The target was a bacterial Pleckstrin homology domain-containing protein from Paenibacillus.

Target sequence: MADKFQFNVKVNPAVAMALIKDGMGTGAELLHEELNNVGEGRMIGTLVYERYFLRSGNQAAMVIIADNLQGVCNIRLISAGSSNSMIFKVDWGAGRSFASSVAKILSEYTIE

Starting nanobody, numbered sequentially: EVQLQASGGGFVQPGGSLRLSCAASGATFSSGVVGWFRQAPGKEREFVSAITGGRSISHYYADSVKGRFTISRDNSKNTVYLQMNSLRAEDTATYYCAWYRSRGSDGGKDYWGQGTQVTVSS

Folding the sequences together gives this model.
């Protein structure tokens, strides 16, 4: 039900958030956005997306956290849903493409 | 073939204004992110502002420039602007624009303009 996926990117959190928003388009609703500067070019940003699946009546949320507090920008994708986790997994076939879409948007900037 | 041209820097007194331009040739701003960065001598390059390149427009600002700087885009001129108002001595730096492309034939390649100098001094 709650899934975590993380990777590092070579861009700062503000650019990463902007790239995610540009690539996500209108496929999900942005519920919350926050960017905090903590000094010396270090930032932590949060995006919260929601997707409602009208046909199944399910909802999914994705929290995206981008920070460069340790130097490199780390992207963390945390998804969660209602207590109907099997139904959520069926929709998260589409919802895993949701998380995969974020990873794909940033794939050319991902550091191994 | 893709090139970015940053311009509009200059010398200005504290409290003054400048408008920087970042014009692209070789491709149109249609996706990704265009950002402004600055670097003062002896300091690390820092983020200033960014704007999305696609149909959905989003703006980002470093806290140090919020309320004083405005980023905008003119698609007819393939140009991104940074309007800098209420300039302070600490805004003195070389300003660079960059375009982070999200998709395209080369995918994910970032392009950087040459810097334009901004000097704020009495």
């Amino acid at each position: 039900m709650a899934d975590k996926f993380q990777f590092n990117v070579k861009v700062n959190p503000a650019v990463a958030m902007a790239l995610i928003k540009d690539g996500m388009g209108t496929g999900a609703e942005l519920l919350h956005e926050e960017l905090n500067n903590v000094g010396e070019g270090r930032m932590i940003g949060t995006l919260v997306y929601e997707r409602y699946f009208l046909r199944s009546g399910n909802q999914a949320a994705m929290v995206i956290i981008a920070d460069n507090l340790q130097g490199v920008c780390n992207i963390r994708l945390i998804s969660a849903g209602s207590s109907n986790s099997m139904i959520f997994k069926v929709d998260w076939g589409a919802g895993r493409s949701f998380a995969s879409s974020v990873a794909k948007i940033l794939s050319e900037y991902t550091i191994e | 073939e893709v090139q970015l041209q940053a311009s509009g820097g200059g010398f200005v007194q504290p409290g003054g204004s400048l408008r920087l331009s970042c014009a692209a040739s070789g491709a149109t701003f249609s996706s990704g992110v265009v950002g402004w960065f600055r670097q003062a001598p002896g300091k690390e390059r820092e983020f200033v502002s960014a704007i999305t390149g696609g149909r959905s427009i989003s703006h980002y600002y470093a806290d140090s420039v919020k309320g004083r700087f405005t980023i905008s885009r003119d698609n007819s001129k393939n140009t991104v602007y940074l309007q800098m108002n209420s300039l302070r001595a600490e805004d003195t730096a070389t300003y660079y624009c960059a375009w982070y492309r999200s998709r395209g034939s080369d995918g994910g390649k970032d392009y950087w303009g040459q810097g334009t100098q901004v000097t704020v001094s009495s």

All structures and binding changes described here were predicted by computation, and none was confirmed experimentally.

In the first round, Thr52→Lys in CDR2 came out far behind the starting design in the prediction. The threonine had rested against Ala18 and Asp22 on a target helix, whereas the variant could not be placed reliably. Lysine could in principle pair with the aspartate, but was probably too long for this close fit.

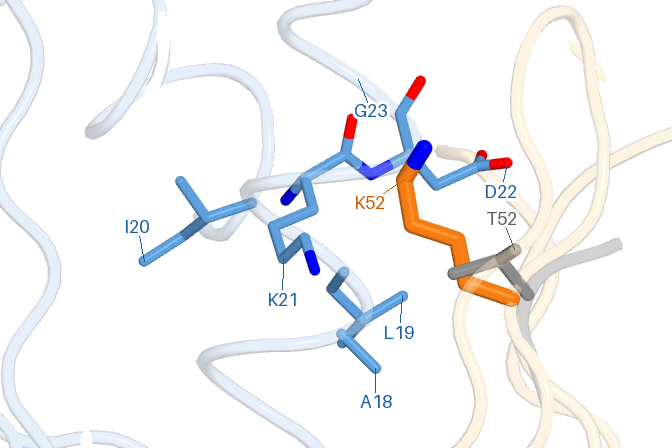
Thr52→Lys overlaid on the earlier pose near target Ala18 and Asp22, with the old side chain gray, the new one orange and target residues blue. These views use one predicted model apiece and draw its polar contacts as dashes; the text counts only contacts that most of the models share.

The second round, Ser31→Thr + Gly53→Pro + Lys109→Leu, underperformed the starting design in silico. Binder Ser31 and Gly53 had only grazed target Asp22, and binder Lys109 had only grazed target Tyr109. The variant's pose was uncertain. Proline may have restricted the CDR2 backbone, but no single mutation could be blamed.

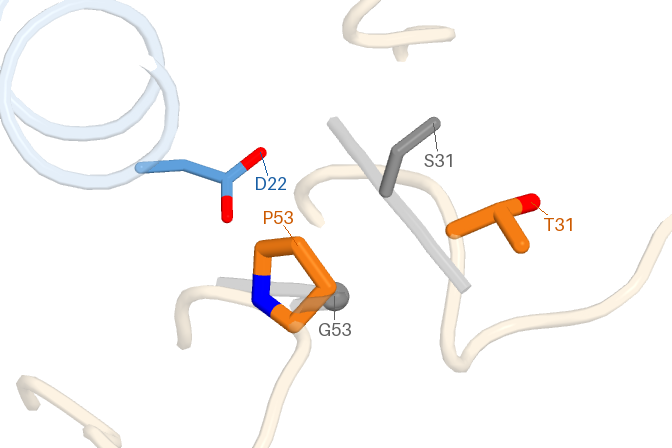
Gly53→Pro and Ser31→Thr beside target Asp22.

With Asp110→Glu in CDR3, computed binding went up. The aspartate had made only marginal contact with target Tyr109, while the glutamate formed a salt bridge with Lys10 in a target loop. The extra methylene probably brought the same negative charge within reach of the lysine. This variant became the best design so far.

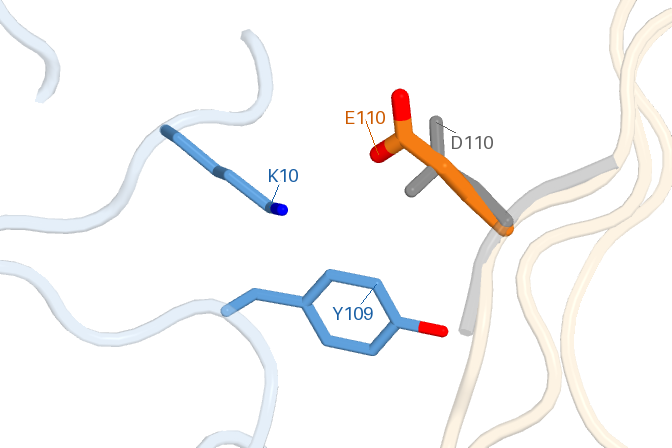
Asp110→Glu with target Lys10 and Tyr109.

Ser58→Asp in CDR2 was expected to give a weaker binder than the best design so far. The serine had lain against target Lys21 and hydrogen-bonded to it. Aspartate kept the contact and formed a salt bridge instead. That pairing may not have repaid the cost of stripping water from a charged group.

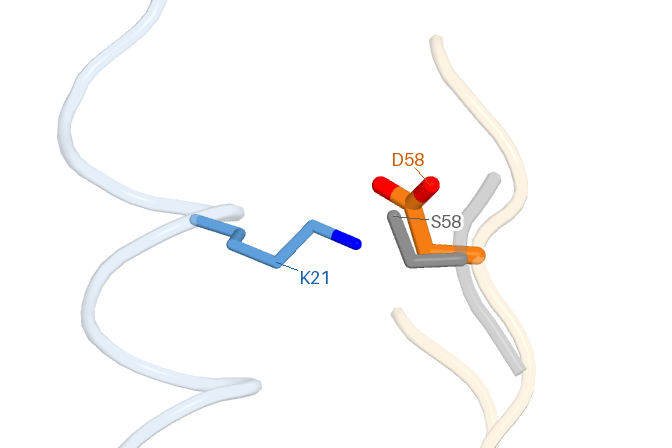
Ser58→Asp next to target Lys21.

In round five, Thr52→Glu + Gly108→Tyr sharply lowered computed binding. Binder Thr52 had contacted target Ala18 and Asp22, and binder Gly108 had skimmed target Glu108 and Tyr109. No dependable pose emerged. Glutamate could have been repelled by Asp22, and the new tyrosine could have crowded the target's surface, but these effects were not separated.

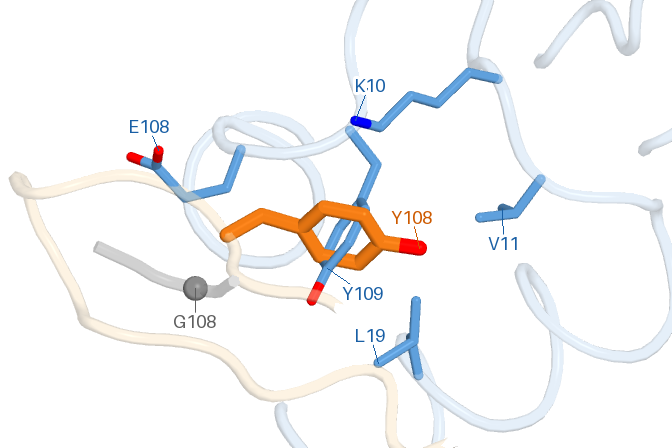
Gly108→Tyr overlaid on the earlier pose near target Lys10, Glu108 and Tyr109.

Val33→Leu + Thr52→Ala + Tyr100→Leu fell far behind the best design so far in the prediction. Val33 in CDR1 had sat against target Ala18 and Leu19, Thr52 against target Ala18 and Asp22, and Tyr100 in CDR3 against target Val11, Val15 and Tyr109. The variant's placement was unresolved. Reshaping these largely nonpolar contacts together may have spoiled the fit, without showing which mutation mattered.

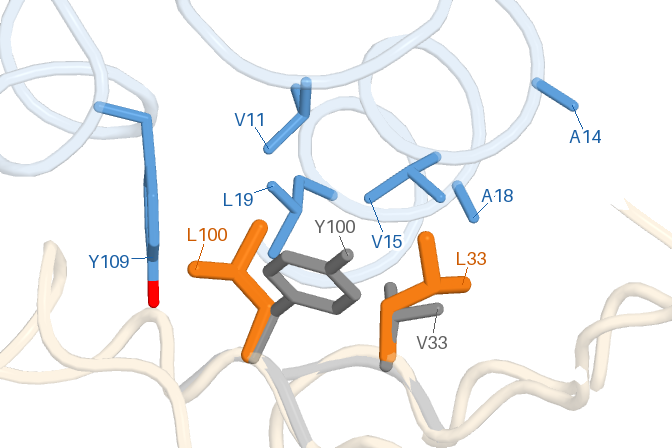
Tyr100→Leu and Val33→Leu overlaid on the earlier pose near target Val15, Ala18, Leu19 and Tyr109.

Round seven, Gly108→Val alone, was expected to yield a much weaker binder. Where glycine had brushed target Glu108 and Tyr109, valine packed against Tyr109, and binder Tyr60 gained contact with target Leu35. However, the hydrogen bonds from the binder's Arg101 backbone to target Tyr109 and from Tyr60 to target Lys21 disappeared. The branched side chain apparently shifted the binder, at a greater cost than the new packing repaid.

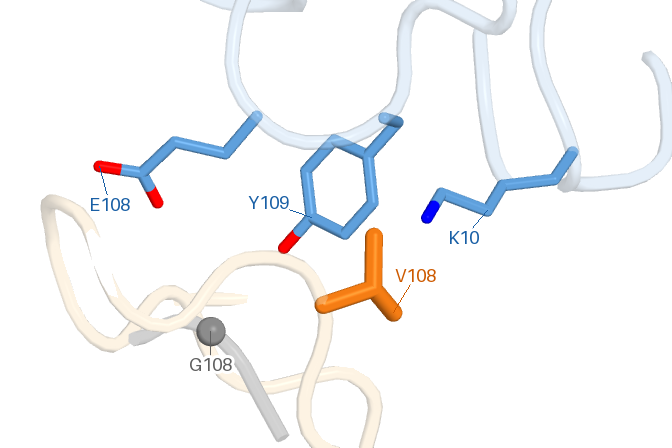
Gly108→Val near target Lys10, Glu108 and Tyr109, with the old binder overlaid on the new pose.

Computed binding also dropped steeply with Gly32→Asn + Val33→Ile + Lys109→Ile. Binder Ile33 kept the contacts with target Ala18 and Leu19 and reached Asp22. Binder Ile109, replacing a marginal contact, lay against target Glu108 and Tyr109 and made a backbone hydrogen bond to the latter. Yet the backbone hydrogen bond from Gly32 to target Asp22 was lost, Asn32 found no lasting partner, and binder Thr52 lost contact with Asp22. Disruption around that aspartate plausibly outweighed the gains.

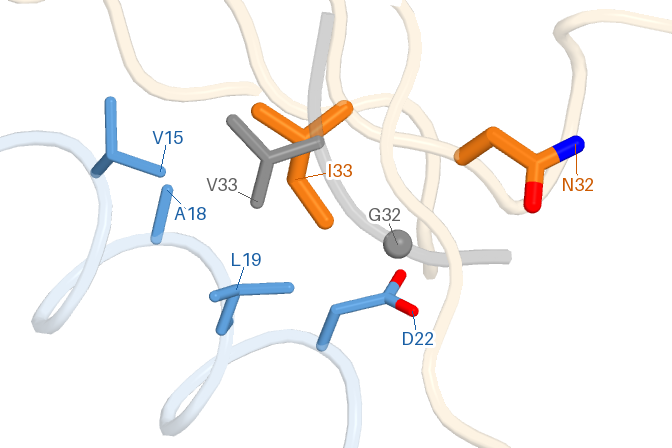
Val33→Ile and Gly32→Asn with target Val15, Ala18, Leu19 and Asp22.

In round nine, Tyr100→Met + Glu110→Trp underperformed by a wide margin in silico and gave no trustworthy pose. Tryptophan could not maintain the salt bridge to target Lys10, and flexible methionine replaced the ring that had met target Val11, Val15 and Tyr109. Either change could have contributed.

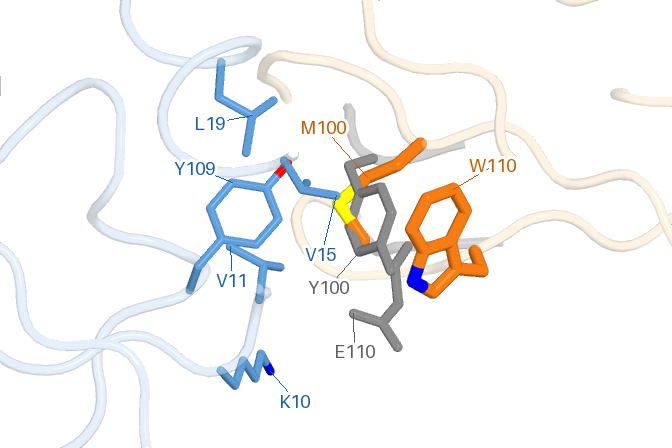
Tyr100→Met and Glu110→Trp with target Lys10, Val11, Val15 and Tyr109.

Ser58→Leu came out far behind in the prediction. Leucine removed the hydroxyl that had bonded to target Lys21, and the complex could no longer be modelled with confidence. Together with the aspartate result, this suggested a preference for a small, neutral, polar side chain.

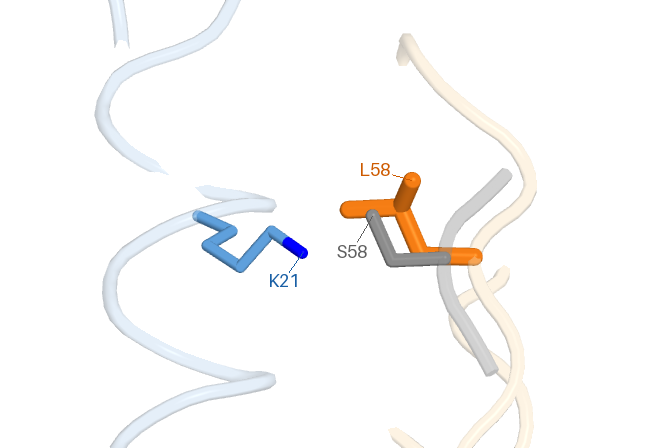
Ser58→Leu next to target Lys21.

In round eleven, Ser56→Asp + Tyr100→Leu outperformed the best design so far in silico. Neither residue at binder position 56 made a persistent target contact. Leu100 kept the contact with target Tyr109 but gave up Val11 and Val15. Elsewhere, binder Phe47 gained target Val15, Tyr60 exchanged target Met17 for Ala14, Glu110 gained target Tyr109, and Thr52 lost target Asp22.

The smaller leucine may have let the framework settle against the helix, although neither mutation was tested alone. Both were carried forward. Because leucine was tolerated here, the loss in round six more likely involved position 33, position 52 or the combination.

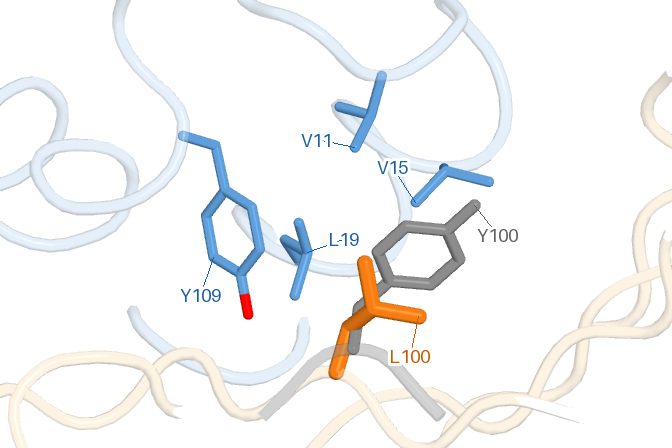
Tyr100→Leu with target Val11, Val15, Leu19 and Tyr109.

Ser31→Thr + Ser102→Pro + Arg103→Gly raised computed binding further. In CDR3, Ser102 had hydrogen-bonded to target Asp22, whereas proline nestled against target Leu19, Asp22 and Gly23. Arg103 had scarcely reached target Gly23, whereas glycine made a backbone-to-backbone hydrogen bond with target Ile105. Thr31, like the serine, only grazed target Asp22.

Binder Gly53 also gained a backbone hydrogen bond to target Asp22, and Tyr60 recovered target Met17, while Glu110 lost target Tyr109. A rigid proline beside a flexible glycine may have shaped the loop to fit, though their contributions were not isolated. The triple mutant became the best design so far.

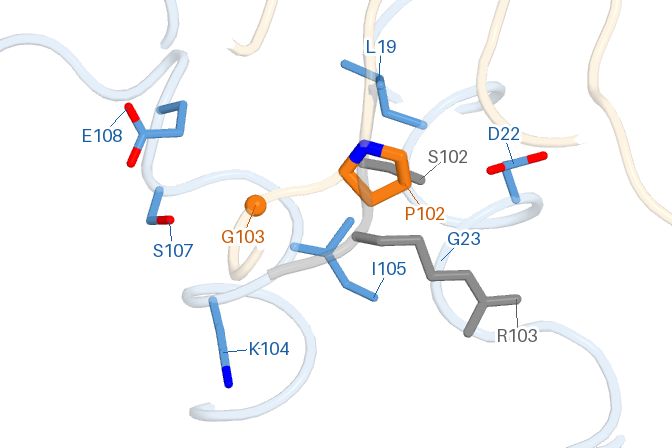
Ser102→Pro and Arg103→Gly with target Leu19, Asp22, Gly23 and Ile105.

Val33→Thr + Arg55→Asn was expected to be a far weaker binder than this design, and its pose was unreliable. Binder Arg55 had had no stable target contact, so suspicion fell mainly on position 33. Threonine resembles valine in shape but would bring a hydroxyl to the nonpolar target residues Ala18 and Leu19.

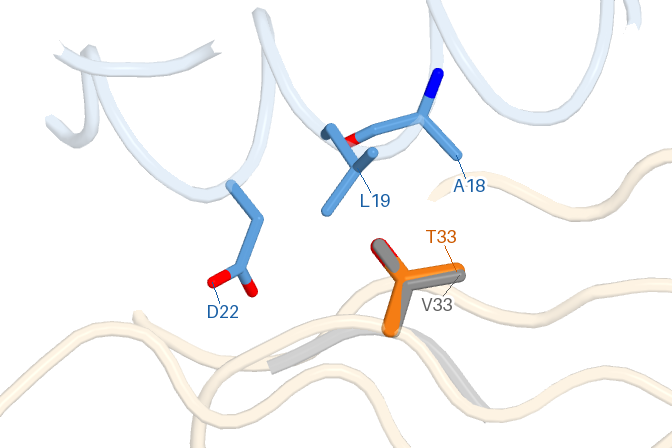
Val33→Thr overlaid on the earlier pose near target Ala18, Leu19 and Asp22.

In round fourteen, computed binding went down heavily with Val33→Tyr + Gly103→Asp, and no clear pose was found. Tyrosine was probably too bulky for the space against target Ala18 and Leu19. Aspartate may also have disfavored the loop shape that let binder Gly103 bond to the backbone of target Ile105.

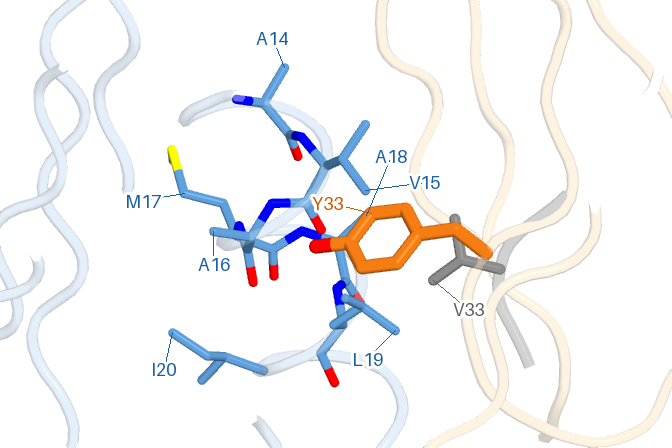
Val33→Tyr overlaid on the earlier pose near target Val15, Ala18 and Leu19.

Gly53→Ala + Arg55→Asn + Arg101→Ser greatly underperformed in silico. The backbones of binder Gly53 and Arg101 had hydrogen-bonded to target Asp22 and Tyr109, respectively, while Arg55 had made no lasting contact. The variant could not be positioned with certainty. Side chains can influence backbone bonds through loop shape, but the contacts did not identify the cause.

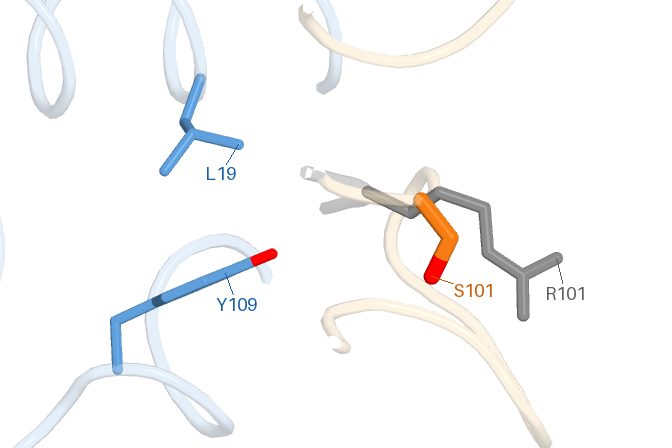
Arg101→Ser overlaid on the earlier pose near target Leu19 and Tyr109.

Gly53→Met + Pro102→Met + Gly103→Ser came out far behind in the prediction, also without a credible pose. It replaced the proline that had fitted against target Leu19, Asp22 and Gly23, and the glycines that had bonded to target Asp22 and Ile105. Altered backbone preferences in both loops were a plausible explanation.

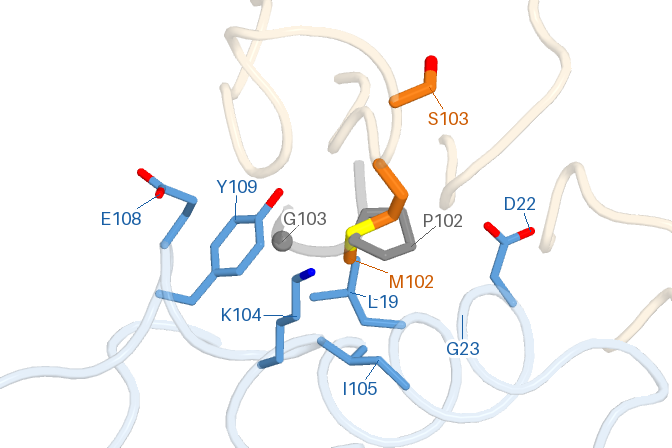
Pro102→Met and Gly103→Ser overlaid on the earlier pose near target Leu19, Asp22, Gly23 and Ile105.

The best design overall was that of round twelve, carrying Ser31→Thr + Ser56→Asp + Tyr100→Leu + Ser102→Pro + Arg103→Gly + Asp110→Glu. It was expected to be a much stronger binder than the starting nanobody, and its interface was modelled with confidence.

Final sequence: EVQLQASGGGFVQPGGSLRLSCAASGATFSTGVVGWFRQAPGKEREFVSAITGGRDISHYYADSVKGRFTISRDNSKNTVYLQMNSLRAEDTATYYCAWLRPGGSDGGKEYWGQGTQVTVSS

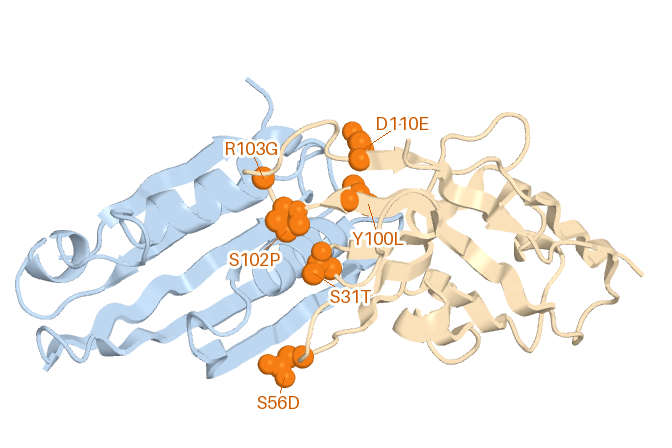
The whole final complex, with the target pale blue, the binder pale orange and side chains that differ from the start as orange spheres.

The predictions favored compact residues against the target helix bearing Ala18, Leu19 and Asp22: nonpolar Val33, small Thr52, rigid Pro102, and Gly32 and Gly53 with backbones bonded to Asp22. Neutral Ser58 suited target Lys21. The binder's framework residues, never mutated, extended the interface, with Phe47 against target Asn12, Ala14, Val15 and Met43, Tyr60 against the helix and hydrogen-bonded to target Lys21 and Glu33, and Asp63 against target Asn37.

In CDR3, the favored arrangement placed Leu100 against target Tyr109, the backbones of Arg101 and Gly103 in bonds with target Tyr109 and Ile105, and Lys109 against target Glu108. Binder position 110 needed an acidic side chain long enough to reach target Lys10.

The predictions disfavored long, charged residues at binder position 52, aspartate or leucine at 58, and added bulk at 108. Every variant that replaced Val33 or a glycine at 32, 53 or 103 also fell behind, although always alongside other mutations. A new salt bridge or nonpolar contact did not by itself ensure better predicted binding, particularly when existing hydrogen bonds were lost.